User: A leucine with phenylalanines for neighbours marks this site on a thioredoxin-like fold domain-containing protein from an unclassified Helicobacter.

The target sequence: MKQRFNIVFVVLFSLLFVSCNDNKIDSTLISSGSTMDSNARESEKNLDKASYADVADVFLDTNEINFNKDVLIIFGKNNCNYCDSLKDIIKKDENLKQVIKDNFNPYYVNTSYLKIHSINFNDRQSKVNTSDIAQLFAVDFTPSIVFLSKNGDVKYLFPGFTPKFKDLVLDVVRKDNAMGQYEDLNKKIHNL

The starting minibinder: MIDFSRILKNNEGIVEEIRKAEREMKDPGYIKSALELIVDSYERGIISLETLARRLRIVERLQ

Computed backbone of the complex, before any changes:
């Protein structure tokens, strides 16, 4: 039986390391785009893409989230220094870029913009806007890093920024962490 | 299909009722994992009951 008491400790510990108020996702930022004209939608799409241009060689340029491989989602927002720091770690490390591309379908989701994502899982497509996908995966802060298996299990959720992001990615990739438990990975990252 | 609105109205044992419904999901996939994250956030005091209800409606729509 999985023990979950360590999850509470890890979440509280992570909150102490991050200035959470400045990075909290604003669930009211962008209303549904159903009435937005086509010029406004195209401008927002371009700004969304531009927000991760420095790491566009890693992250897939698509509105689809495909579970034909394991999935990595980084949730960010505009005017987020820790989001910029996370992208800079990736930008500067070609080995890390290759590890990410080899092991995951990697997605950058900017919560300052609204788009419709298509989640493709087991021959089923579900349409989810950006605010709803962040809420679905319990993303309350930016950056947030979500690792999912191709079977849909959440392998790891890291709420916030860590300068040890490369170590986190390598630990998630290793088969020794096949249980996908928050407790095991959190201990390794935080020396617990 | 899970009816989270009924579970939320009864108030007592909300987490237990949601976890029971989770175990009965026909095609659990990422939706089950998402539900686990949402319920854990509520149990840890990270989100309010109102936020829990809002997120459960997303799960209900997608299942």
């Amino acid at each position: 039986m999985k023990q979950r008491f360590n999850i509470v400790f890890v979440v509280l510990f992570s909150l102490l390391f991050v200035s959470c108020n400045d990075n909290k996702i604003d669930s009211t930022l962008i209303s549904s785009g159903s009435t937005m004209d086509s010029n406004a939608r195209e401008s927002e799409k371009n700004l969304d893409k531009a927000s991760y241009a420095d790491v566009a060689d890693v992250f897939l340029d698509t509105n689809e989230i495909n579970f034909n491989k394991d999935v990595l989602i980084i949730f960010g927002k505009n005017n987020c220094n820790y989001c910029d720091s996370l992208k800079d770690i990736i930008k500067k490390d070609e080995n890390l870029k290759q590890v990410i591309k080899d092991n995951f379908n990697p997605y950058y989701v900017n919560t300052s913009y609204l788009k419709i994502h298509s989640i493709n899982f087991n021959d089923r497509q579900s349409k989810v806007n950006t605010s709803d996908i962040a809420q679905l995966f319990a993303v309350d802060f930016t950056p947030s890093i979500v690792f999912l298996s191709k079977n849909g299990d959440v392998k790891y959720l890291f709420p916030g920024f860590t300068p040890k992001f490369k170590d986190l990615v390598l630990d998630v990739v290793r088969k020794d962490n096949a249980m996908g438990q928050y407790e095991d990975l959190n201990k390794k990252i935080h020396n617990l | 299909m899970i009816d989270f609105s009924r579970i939320l109205k009864n108030n007592e044992g909300i987490v237990e009722e949601i976890r029971k419904a989770e175990r009965e999901m026909k095609d659990p996939g990422y939706i089950k994992s998402a539900l686990e994250l949402i319920v854990d956030s509520y149990e840890r005091g990270i989100i309010s009951l109102e936020t829990l209800a809002r997120r459960l409606r997303i799960v209900e729509r997608l299942q």

How do they meet?

Reply: All the complexes here are computer models, so the outcomes are predictions rather than measurements. That leucine, target Leu136, touches binder Tyr30, Ala34 and Ile38 on helix 3, and Ile58 and Leu62 on helix 4. Binder Arg55 and Arg61 form salt bridges with target Asp140 and Asp132. Throughout, residues numbered up to 63 are the binder's, and higher ones the target's.

User: What does Arg54Tyr + Arg55Ala + Leu62Lys do?

Reply: It is predicted to bind far worse than the start, with no reliable placement. Helix 4 gives up arginines that engage target Gln135 and Asp140, and a charge replaces the leucine against Val128 and Leu136. Any of these could be responsible.

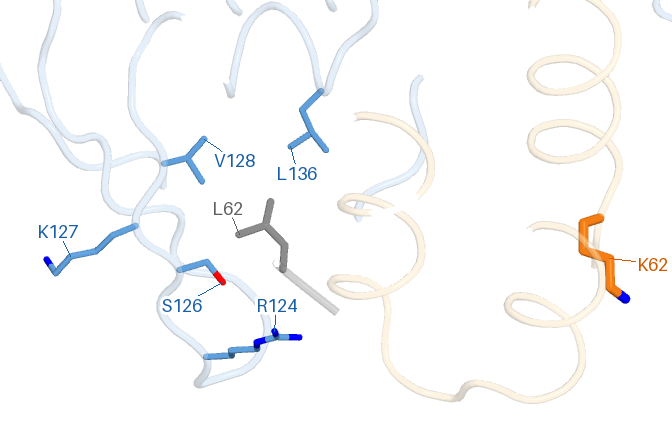
Leu62Lys overlaid on the earlier pose near target Val128 and Leu136, with the old side chain gray, the new orange and target residues blue. Dashes in these pictures mark polar contacts in a single prediction; the discussion ignores those that don't recur across predictions.

User: And Gly29Gln + Tyr30Trp?

Reply: This variant is predicted to bind better and becomes the running best. On helix 3, Gln29 rests against target Phe121, Asn151 and Gly152, which glycine only grazes, and hydrogen-bonds to Asp153. Trp30 keeps tyrosine's contacts and adds Phe137, perhaps filling the aromatic pocket more fully.

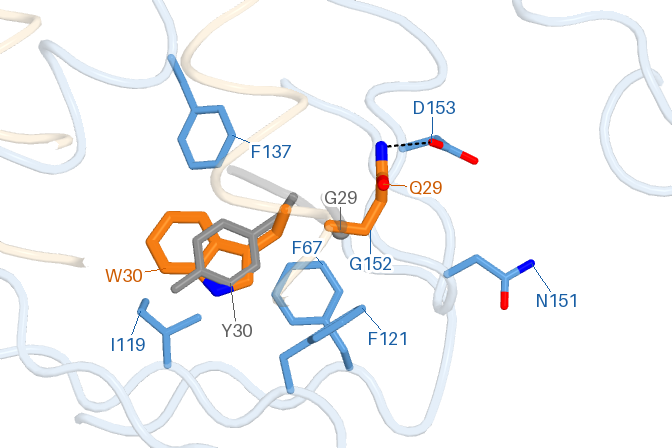
Gly29Gln and Tyr30Trp with target Phe67, Phe121, Phe137 and Asp153.

User: What about Ala34Ser + Glu36Phe + Ile46Val?

Reply: Predicted binding is better, and these changes carry forward. Ser34 stays against target Leu136 and adds a hydrogen bond to its backbone, a plausible contributor. Phe36 has no stable partner here, and loop residue 46 leaves His190 to skim Asp140.

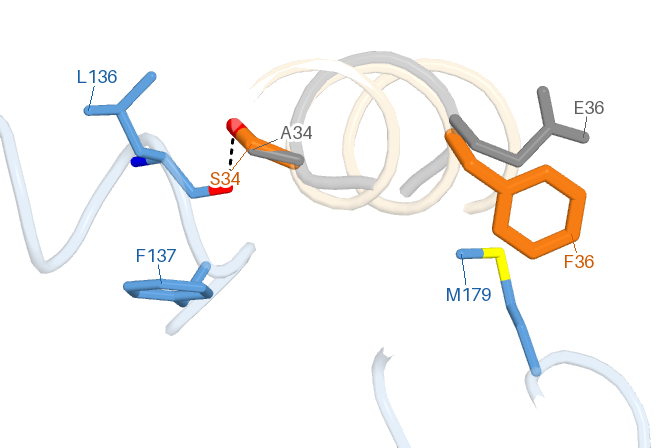
Ala34Ser and Glu36Phe with target Leu136, Phe137 and Met179.

User: Gln29Gly + Ile47Phe?

Reply: It is predicted to bind far worse than the running best. Glycine loses the hydrogen bond to target Asp153 and the close fit around it. Loop residue 47 only grazes Asp140 either way, making position 29 the likelier cause.

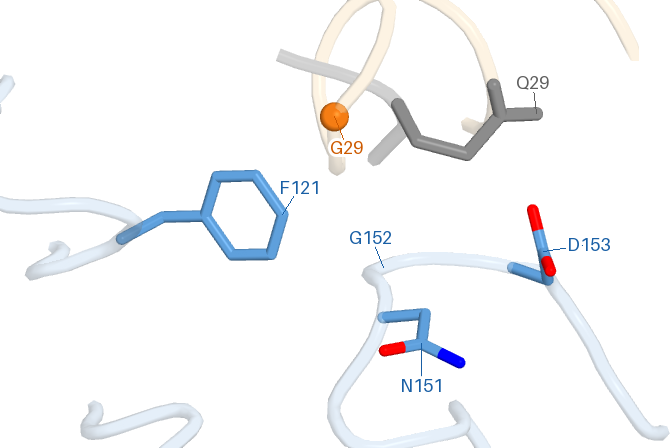
Gln29Gly with target Phe121, Asn151, Gly152 and Asp153.

User: How does Trp30His + Leu37Ser + Val46Lys + Arg55Lys fare?

Reply: Far worse binding is predicted, with no dependable pose. Trp30 and Leu37 both cover target Phe137, and smaller polar replacements probably suit that oily surface poorly, though neither is tested alone.

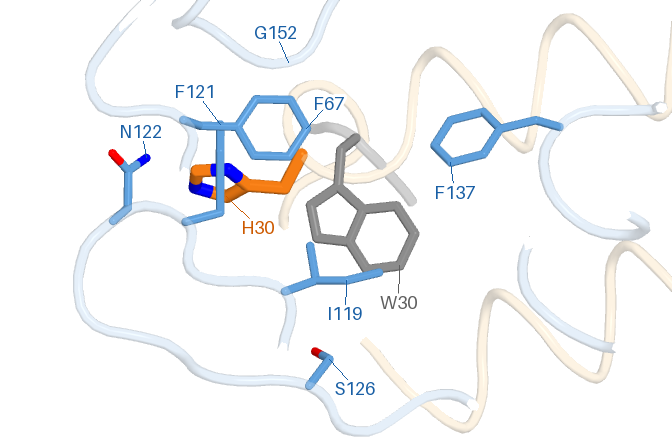
Trp30His overlaid on the earlier pose near target Phe67, Phe121 and Phe137.

User: Gln29Tyr + Arg54Tyr + Ile58Leu + Arg61Ile?

Reply: This is predicted to bind much worse. Tyr29 abandons target Asp153 for Ser126, and Ile61 cannot keep the salt bridge to Asp132. Leu58 retains its neighbours and Tyr54 leans on Gln135, apparently without compensating.

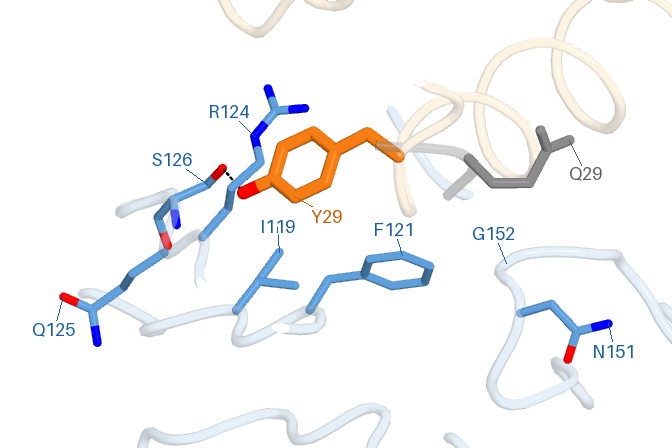
Gln29Tyr with target Phe121, Arg124 and Ser126.

User: What of Phe36Trp + Arg44Gln + Leu62Ser?

Reply: The prediction is far worse binding. Ser62 loses leucine's nonpolar contact with target Val128 and Leu136, and its backbone hydrogen bond moves from Arg124 to Ser126. Positions 36 and 44 lack lasting contacts here, so suspicion falls on 62.

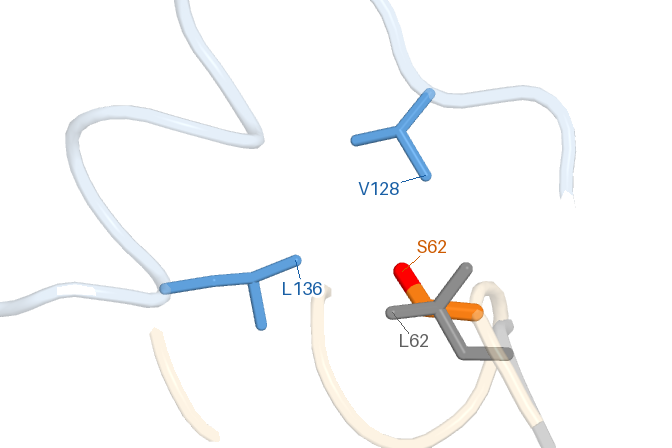
Leu62Ser near target Val128 and Leu136, with the old binder overlaid on the new pose.

User: Gln29Lys + Phe36Gln + Ile47Val?

Reply: It is predicted to bind far worse. Lys29 trades the hydrogen bond with target Asp153 for a salt bridge and loses Asn151, while the other changed residues remain peripheral. The contacts do not explain so large a drop.

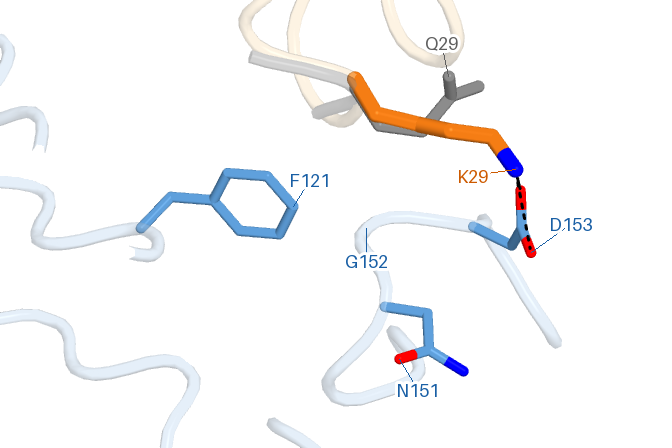
Gln29Lys with target Phe121, Asn151 and Asp153.

User: And Ile2Val + Gln63Leu?

Reply: Predicted binding is about the same, so the running best stands. Before and after, residue 2 has no steady partner and residue 63 merely brushes target Arg124.

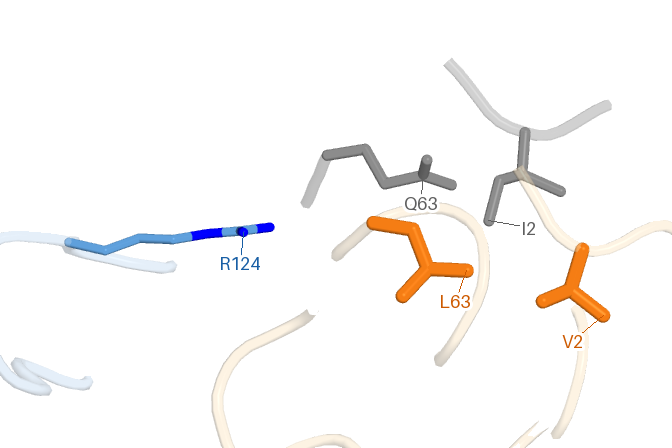
Gln63Leu and Ile2Val with target Arg124.

User: Ile2Val + Asp27Ala + Ile47Val + Ser48Asp?

Reply: This variant is predicted to bind better and takes over as the running best. These loop residues hardly touch the target, so the effect may be indirect. On helix 3, Ser33 gains a hydrogen bond to the target's Val154 backbone, Ser41 gains one to Asp140, and Leu37 reaches Leu157.

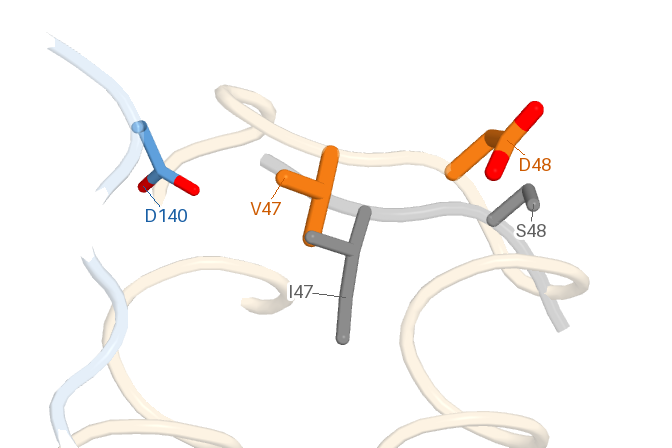
Ile47Val and Ser48Asp with target Asp140.

User: What happens with Pro28Ala + Leu37Phe + Arg55Lys?

Reply: It is predicted to bind much worse. Phe37 keeps target Val154 but loses Phe137 and Leu157, suggesting that shape matters as well as hydrophobicity. Lys55 lacks arginine's salt bridge to Asp140, and Ala28 loses Arg124.

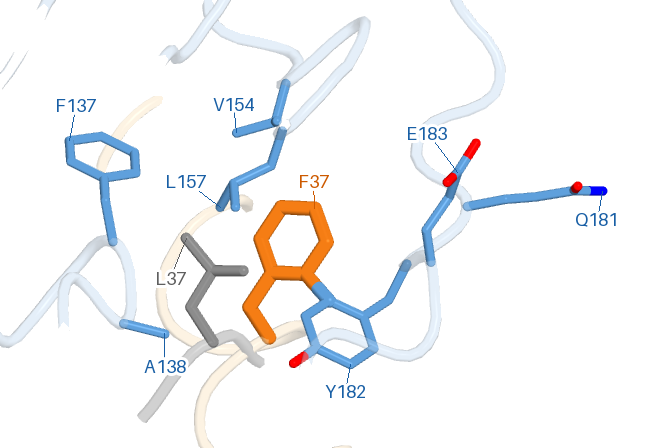
Leu37Phe with target Phe137, Val154 and Leu157.

User: Gln29Asn + Ser33Phe + Phe36Trp + Arg44Leu?

Reply: Far worse binding is expected, and the binder shifts. Phe33 lacks the hydroxyl that bonds to the target backbone at Gly152 and Val154, and Trp30 loses Phe121 and Leu136. The shorter Asn29 holds only Asp153. In the running best, Phe36 now touches Tyr182 and Leu185, and Arg44 touches His190; their replacements keep only part of this.

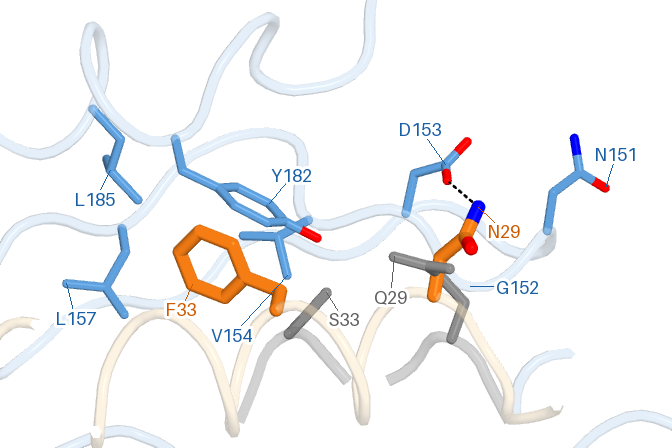
Ser33Phe and Gln29Asn with target Gly152, Asp153, Val154 and Tyr182.

User: Pro28Phe + Leu37Ser + Val46Lys + Val59Ile?

Reply: This is predicted to bind far worse, and no trustworthy pose emerges. Serine removes the leucine against target Phe137, Val154 and Leu157, while lysine replaces the valine against Asp140 and Phe141. Both variants containing this pair lose their pose, but the effects cannot be separated.

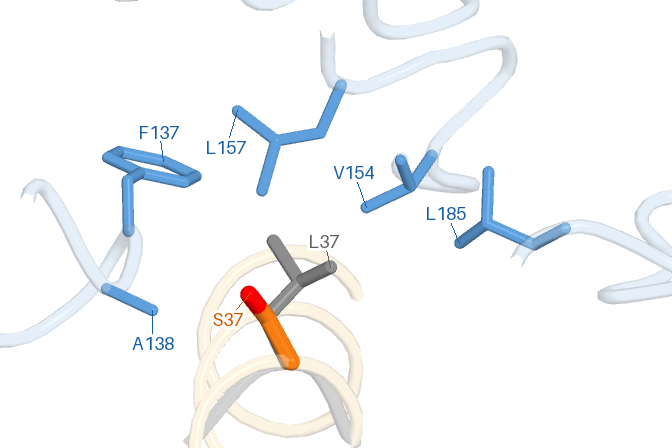
Leu37Ser overlaid on the earlier pose near target Phe137, Val154 and Leu157.

User: How about Gln29Phe + Ile31Asp + Lys32Met + Ser34Met?

Reply: Modelled binding is far worse. Phe29 and Met34 cannot supply the side-chain hydrogen bonds to target Asp153 and the Leu136 backbone. The binder shifts, possibly to accommodate their bulk, and Trp30 leaves Phe67 and Leu136.

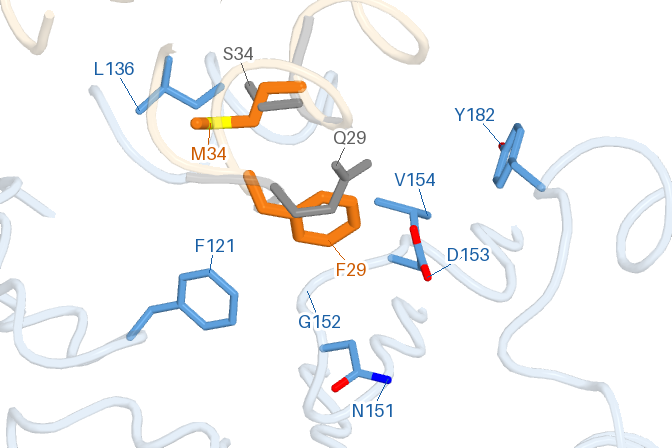
Gln29Phe and Ser34Met with target Phe121, Leu136 and Asp153.

User: Ser33Val + Arg44Gly + Arg55Ile + Arg61Lys?

Reply: It is predicted to bind much worse, in an altered pose. Val33 loses serine's bonds to the target backbone, Gly44 loses His190, and the salt bridges to Asp140 and Asp132 disappear. New hydrogen bonds from Gln29 seem insufficient to offset this.

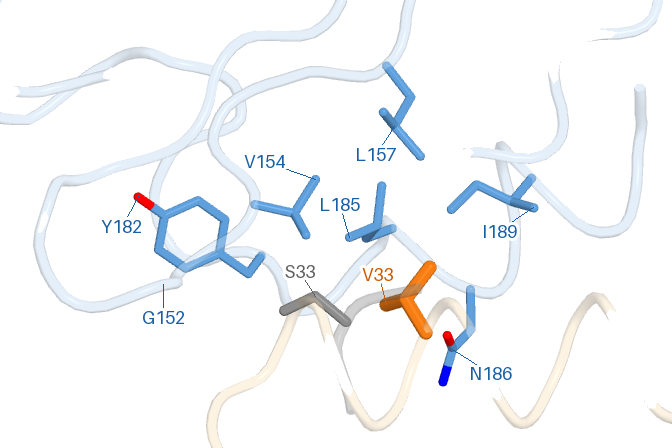
Ser33Val with target Gly152, Val154 and Ile189.

User: Glu16Pro + Gln63Leu?

Reply: Predicted binding is essentially unchanged, and neither change is kept. Position 16, on helix 2, makes no lasting target contact. Residue 63 loses a backbone hydrogen bond to target Arg124, which appears dispensable.

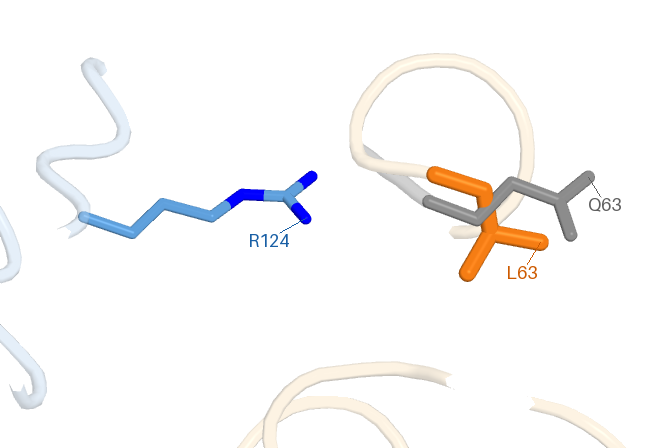
Gln63Leu with target Arg124.

User: And Trp30Met + Ile38Tyr?

Reply: This variant is predicted to bind far worse, without a credible placement. Methionine may underfill tryptophan's pocket, and tyrosine may crowd target Leu136 where isoleucine fits.

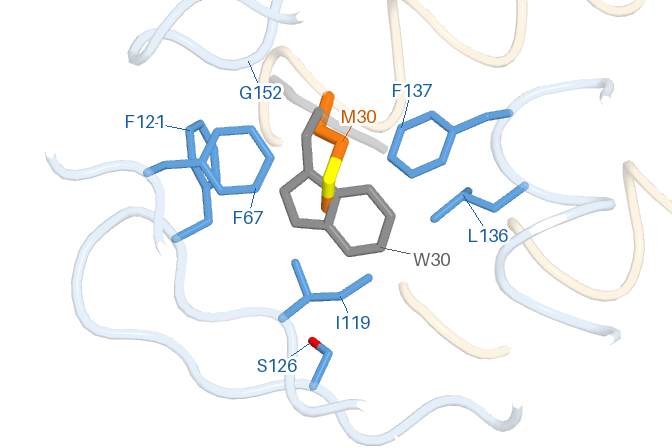
Trp30Met overlaid on the earlier pose near target Phe67, Phe121, Leu136 and Phe137.

User: Which design is best overall?

Reply: The one carrying Ile2Val + Asp27Ala + Gly29Gln + Tyr30Trp + Ala34Ser + Glu36Phe + Ile46Val + Ile47Val + Ser48Asp, which is predicted to bind far better than the start, in a confidently modelled complex.

Its sequence: MVDFSRILKNNEGIVEEIRKAEREMKAPQWIKSSLFLIVDSYERGVVDLETLARRLRIVERLQ

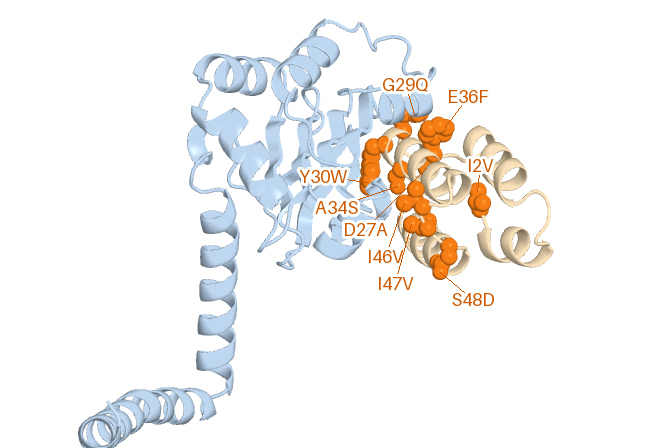
The final complex, with the target pale blue, the binder pale orange and side chains that differ from the start as orange spheres.

User: So what does this target want from a binder?

Reply: The predictions favor a fitted hydrophobic centre: tryptophan at binder position 30 among target Phe67, Ile119, Phe121, Leu136 and Phe137, leucine at 37 against Phe137, Val154 and Leu157, and aliphatic side chains at 38, 58 and 62 around Leu136. Around it they favor glutamine at 29 for Asp153, small serines at 33 and 34 for the target's backbone, and arginines at 55 and 61 for Asp140 and Asp132.

Because the changes come in groups, each preference is an inference. Still, the predictions argue against small polar or charged replacements in that centre, extra bulk at 33, 34 or 37, and replacing Gln29 or either salt-bridging arginine, even with lysine.